Researcher: The target is a protein adenylyltransferase from Methanomicrobia.

Target sequence: MDVLAIVKKNKTFLKERFGVKKIGVFGSMVRGEANEESDVDVLVEFENTKKSFDNFMELSFFLEDLFAKKVDLITTSGLDKYVRPYVEREVVWCEK

Starting minibinder sequence: MSEAERRLEMVRRFLREHYGEKAVESFERLLRRADDDEQAIRRARRVIYLLSDFLPDDEELKKIKELFDEYFASR

In silico complex, binder last:
């Protein structure tokens, strides 16, 4: 499964429905260490007016259904400061 | 009540107080979609980190976040 290709195919919908400004994948999926049971680690940045608990939750559910895999969704602003440089270095952003 | 369940209940209470019962229902759905308890508690942690971004100065939320960090540090 190519999760980045799936995200790219849905980018307009993600922006219009959820206010997704930037979205990327990191973790085992981009390091080539994933197996069929691996979660998909997703990093997202919302447009400021769309950043909400409800929007985050609904996006999480949508992505899990879209990938047919478990998704760990994290916002760029919610990254822990000690792991942020490692995640930002490895994340593969879906192009606009 | 286990340490994991106590932490989850703290999140439910916080969500109910700040965002209402609909938010609690969404949180419960997120937990029910988990394959096991470990995944459920990890998902709860992601919600806490999200809420911490919204409410960086909330003292109750800071304590909840610390309890989750300690839980995962011990594992």

Modeller: Every structure and binding effect here is a computed prediction, not a measurement.

Researcher: Does the binder mutant A23->D + R33->K + V47->L + Y49->N bind more tightly than the starting parent?

Modeller: No, it is predicted to bind far less tightly. In the parent, A23 and V47 rest against target F53, Y49 meets target D80, and R33 lies on target F61 while forming salt bridges with target E64 and D65. The mutant cannot be placed reliably, so no single mutation can be blamed.

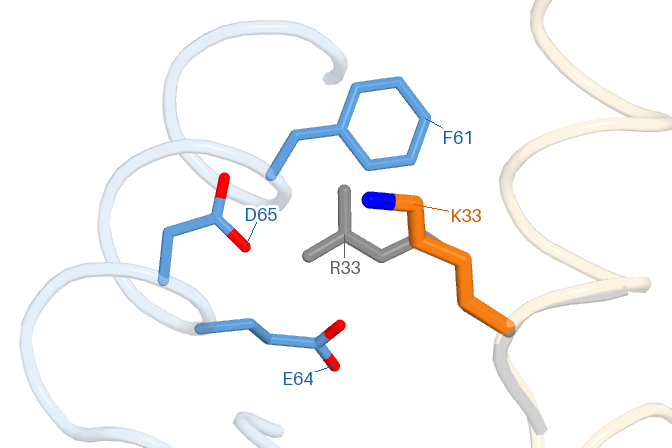
R33->K, overlaid on the parent's pose near target F61, E64 and D65, with the old side chain gray, the new one orange and target residues blue. The close-ups each come from a single predicted structure, whose polar contacts are dashed; the text goes by what most predictions agree on, which may be fewer bonds.

Researcher: Would L15->F + R29->A + R43->L + L50->E disrupt binding?

Modeller: Yes, severely, the prediction says. The parent's L15 touches target F53, its R29 lies on target F61, and its R43 pairs with target E64. Binder L50 sits against target F53 and F56, where burying a charge is probably costly, but there is no dependable mutant pose to confirm that.

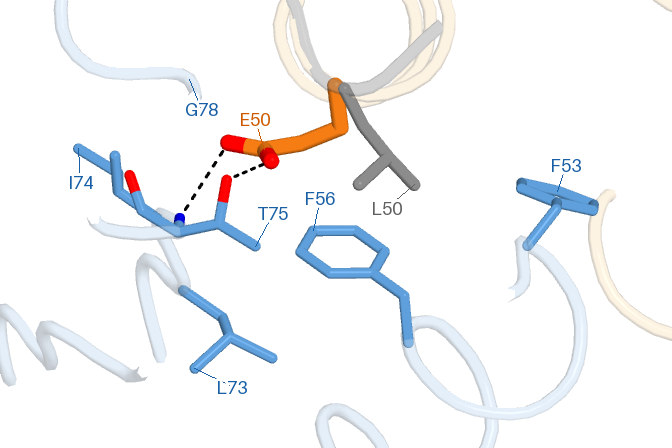
L50->E beside target F53, F56 and I74.

Researcher: What is the net effect of R43->K + V47->F?

Modeller: A large predicted loss in binding. Binder position 43 trades its salt bridge to target E64 for target D39 and D72, while the new F47 still meets target F53. The binder shifts, pulling its L30 off target M57 and F61. Giving up that hydrophobic packing may outweigh the contacts gained.

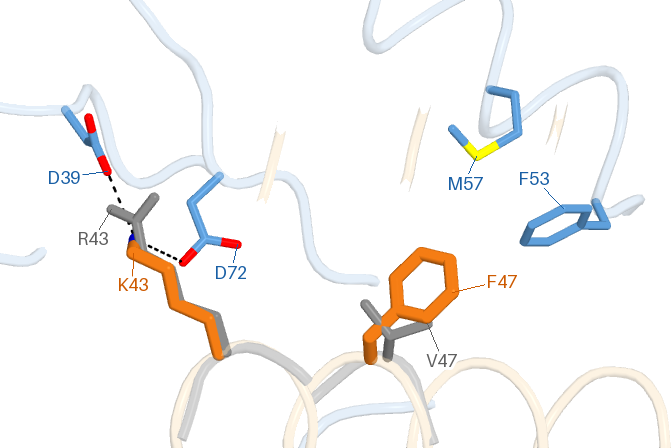
R43->K + V47->F near target D39, F53, M57 and D72, with the parent overlaid on the new pose.

Researcher: Is S26->V + D53->A favourable or unfavourable for binding?

Modeller: Strongly unfavourable, as modelled. Binder position 26, on helix 2, extends its reach from target M57 to target F53 and F61. On helix 3, however, alanine loses the aspartate's salt bridge to target K51 and hydrogen bond to target S77, which is plausibly the greater effect.

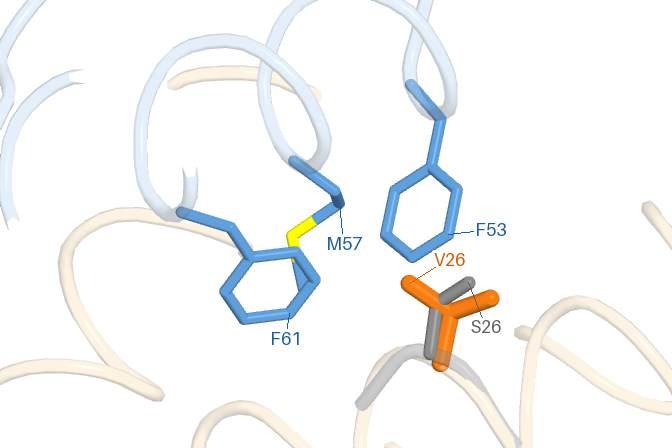
S26->V beside target F53, M57 and F61.

Researcher: How does R33->P + Y49->F + L51->F + F54->A fare against the parent?

Modeller: It is predicted to fare far worse. No convincing pose emerges. Proline cannot keep binder R33's salt bridges and may distort helix 2, while alanine removes the ring that binder F54 lays against target K51, S52 and F53. Neither effect can be separated from the other mutations.

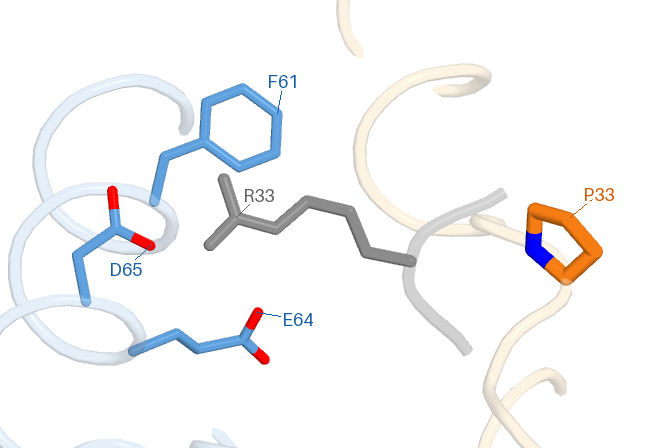
R33->P, overlaid on the parent's pose near target F61, E64 and D65.

Researcher: Does R46->Q + D53->R tighten binding?

Modeller: No, binding is expected to be much weaker. The parent's R46 leans on target I74, and its D53 pairs with target K51. Arginine would bring a positive charge toward that lysine, so repulsion is plausible, although the mutant's placement is uncertain.

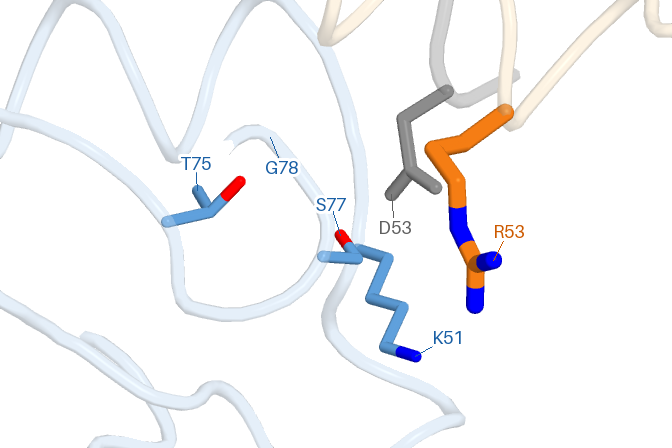
D53->R beside target K51, T75, S77 and G78.

Researcher: Would Y19->K + F54->L disrupt binding?

Modeller: No, it enhances predicted binding, and this mutant becomes the parent. On helix 1, binder Y19 has no steady contact, whereas K19 lies against target F53, presumably through its hydrocarbon stem. Binder L54 stays on target K51 and S52 but leaves target F53, which binder L51 now reaches. Together the mutations may enclose that ring more comfortably.

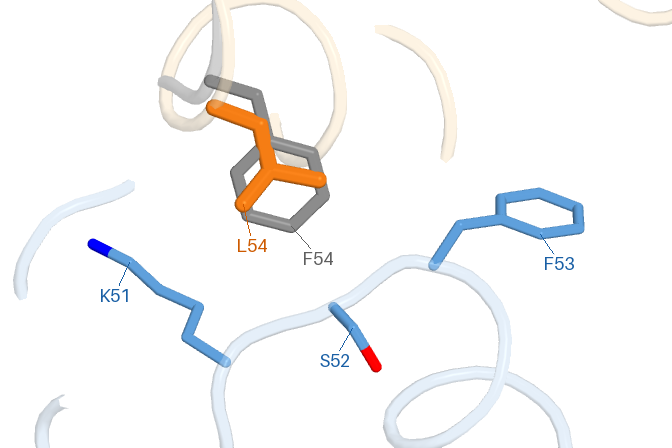
F54->L beside target K51, S52 and F53.

Researcher: What is the net effect of F27->A + L54->Y on this new parent?

Modeller: A large loss in computed binding. Tyrosine adds hydrogen bonds to the backbone of target K51 and S52, but binder L51 leaves target F53 as binder L50 moves onto it. Binder position 27 only grazes target M57 either way, so losing its ring may instead weaken the binder's own core.

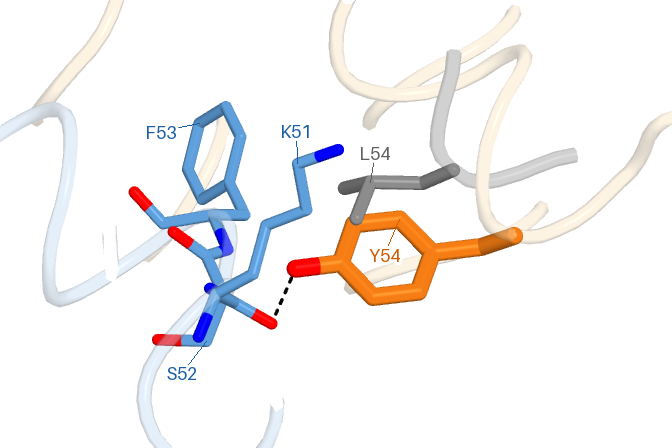
L54->Y beside target K51, S52 and F53.

Researcher: Is S26->F + R29->Y favourable or unfavourable?

Modeller: Very unfavourable, by prediction. Where serine hardly reaches the target, binder F26 contacts target F53, F56, M57, S60 and F61. Binder Y29 stays on target F61 and adds a hydrogen bond to target E64. Yet the pose moves, and binder L30 and R33 both leave target F61. The added bulk may displace better packing than it supplies.

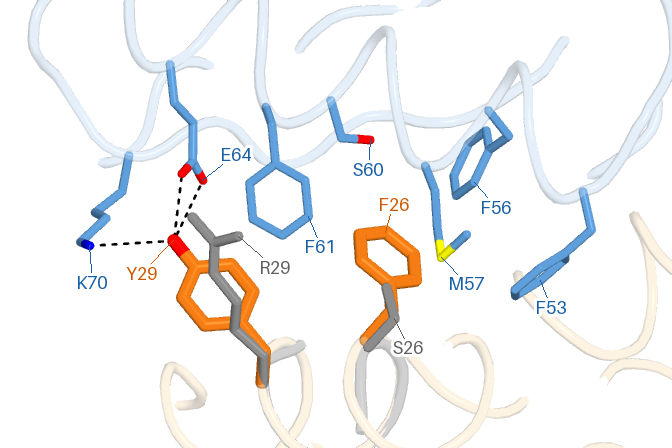
S26->F + R29->Y near target F53, M57, F61 and E64, with the parent overlaid on the new pose.

Researcher: How does R6->V + S26->T + D35->G + R46->H fare?

Modeller: Better in the predictions, and it becomes the parent. Binder T26 settles against target M57 and F61. Binder H46 stays on target I74 and replaces arginine's salt bridge to target D72 with a hydrogen bond. Glycine in the loop gives up a salt bridge to target K70, but binder A34 gains a backbone hydrogen bond to that residue, perhaps helped by the added flexibility. The binder also loses polar links to target D39, and its position 6 makes no lasting contact. No mutation can take sole credit.

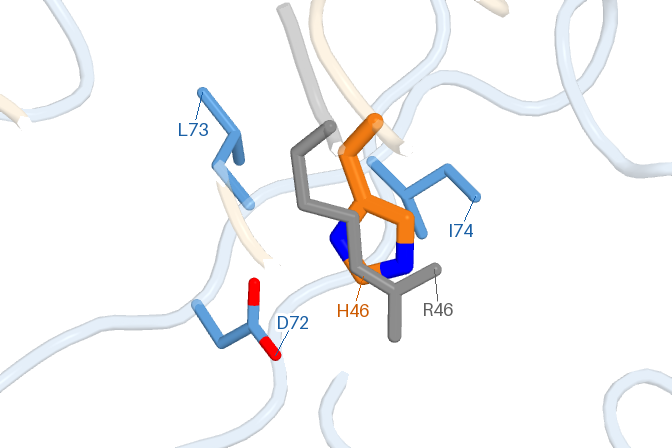
R46->H beside target D72, L73 and I74.

Researcher: Does the E17->R + D57->E mutant bind more tightly than this parent?

Modeller: No, about as tightly in the model, so the parent stays. Neither binder position, on helix 1 and in a loop respectively, engages the target before or after, which may be why even a charge reversal is tolerated.

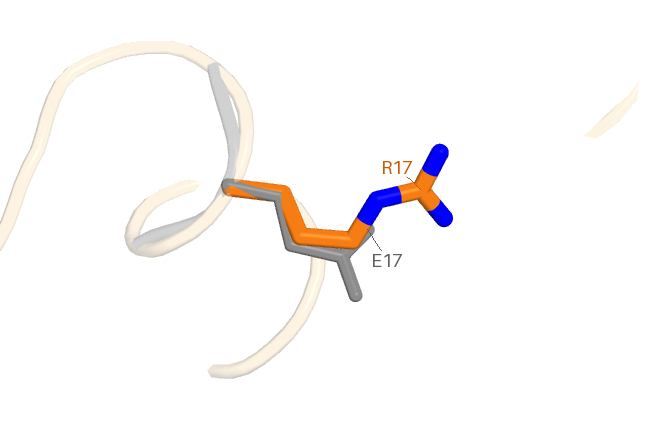
E17->R, with no target residue close enough to draw.

Researcher: Would F14->Y + H46->R disrupt binding?

Modeller: Yes, predicted binding is weaker. Binder R46 regains its salt bridge to target D72 and still touches target I74, and binder D69 no longer sits near the like charge of target D80. These contacts do not explain the loss. Histidine may suit the site better, but the change at binder position 14, though off the interface, could also contribute.

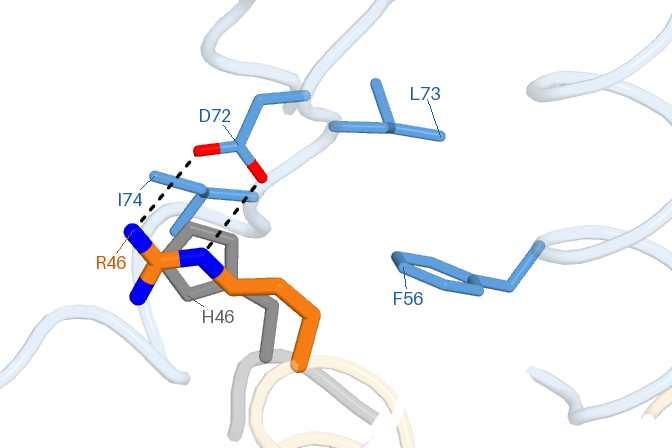
H46->R beside target F56, D72, L73 and I74.

Researcher: What is the net effect of E28->N + K63->R?

Modeller: Essentially none is predicted, and the parent is kept. These positions, on binder helices 2 and 4, have no stable target contact with either side chain.

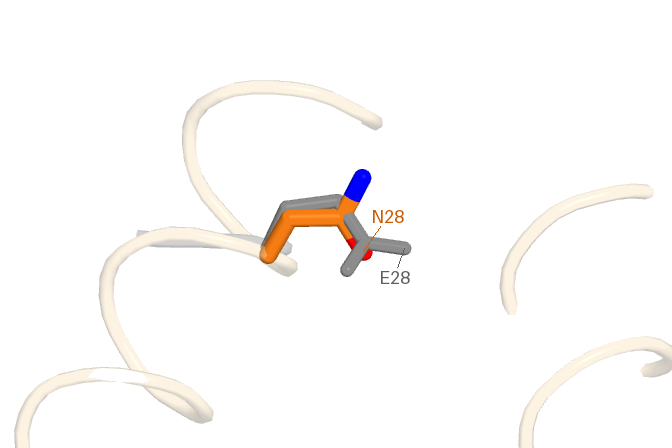
E28->N, with no target residue near enough to show.

Researcher: Is M1->P + A44->G favourable or unfavourable?

Modeller: Highly unfavourable for modelled binding. Neither parent residue holds on to the target, and the mutant has no trustworthy pose, so contacts offer no explanation. Glycine favours helices much less than alanine does and may destabilise helix 3, which presents much of the binding surface.

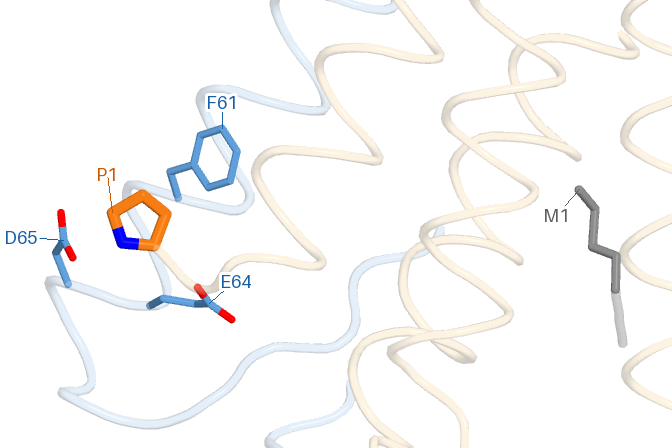
M1->P, overlaid on the parent's pose, with target F61, E64 and D65 drawn.

Researcher: How does R42->G + D53->I fare?

Modeller: Far worse, the model suggests. Binder R42 only brushes target D72, so little contact is lost there, although glycine could loosen the helix. Isoleucine touches target S77 and G78 but cannot replace the aspartate's salt bridge and hydrogen bond. Every mutant lacking binder D53 does badly, which suggests it matters, though it never changes alone.

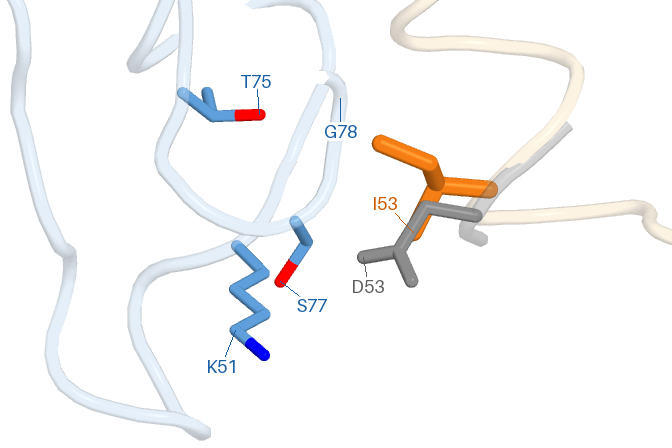
D53->I beside target K51, T75, S77 and G78.

Researcher: Does L30->F + A34->R give tighter binding?

Modeller: No, much weaker binding is predicted. Binder F30 keeps leucine's contacts with target M57 and F61 and adds target F56 and S60. But binder position 34 loses its backbone hydrogen bond to target K70, and binder H46 loses its bond to target D72. The larger side chains may prevent a close fit there.

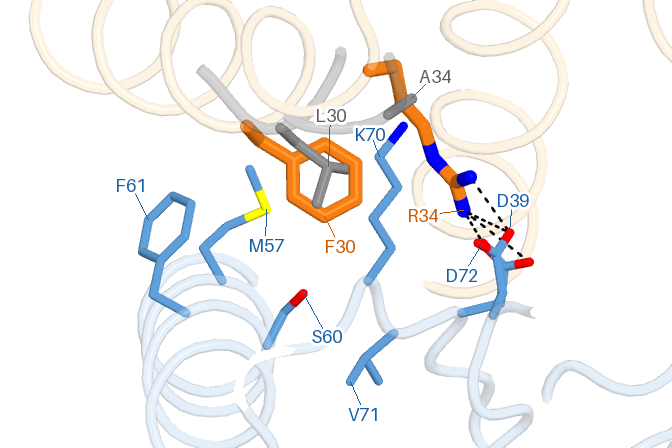
L30->F + A34->R near target M57, S60, F61, K70 and D72.

Researcher: Which design is best overall?

Modeller: The last parent, carrying R6->V + Y19->K + S26->T + D35->G + R46->H + F54->L. Its predicted binding is far better than the starting design's, and its interface is modelled with confidence.

Final sequence: MSEAEVRLEMVRRFLREHKGEKAVETFERLLRRAGDDEQAIRRARHVIYLLSDLLPDDEELKKIKELFDEYFASR

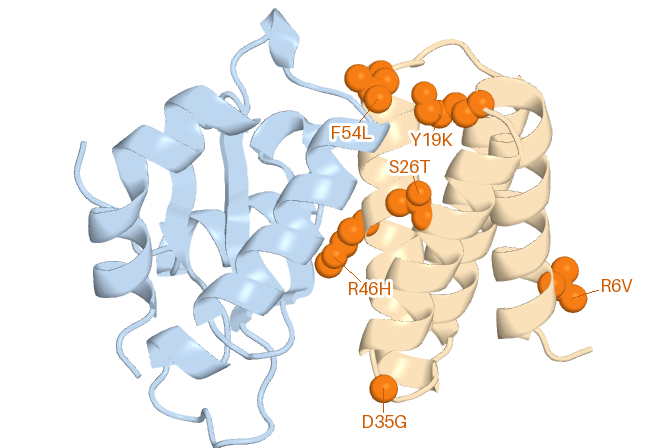
The final complex, with the target pale blue, the binder pale orange and side chains that differ from the start as orange spheres.

Researcher: What does this target want from a binder?

Modeller: The predictions favour snug coverage of the hydrophobic face formed by target F53, F56, M57 and F61. Binder L15, K19, A23, V47 and L51 surround target F53 with aliphatic groups, binder L50 meets target F56, and binder T26 and L30 cover target M57 and F61. At the edge, binder L54 rests on target K51 and S52.

Around that face they favour matched polar partners: binder R33 and R43 for the acidic patch at target E64 and D65, binder D53 for target K51 and S77, binder H46 for target D72, and a backbone hydrogen bond between binder A34 and target K70.

Since mutations always come in groups, the warnings are inferences. The predictions argue against aromatic bulk at binder positions 26, 30 and 47, tyrosine at 54, a charge at 50, losing the acid at 53, and proline or glycine within the contacting helices. They favour added contacts only where the existing packing and polar anchors largely survive.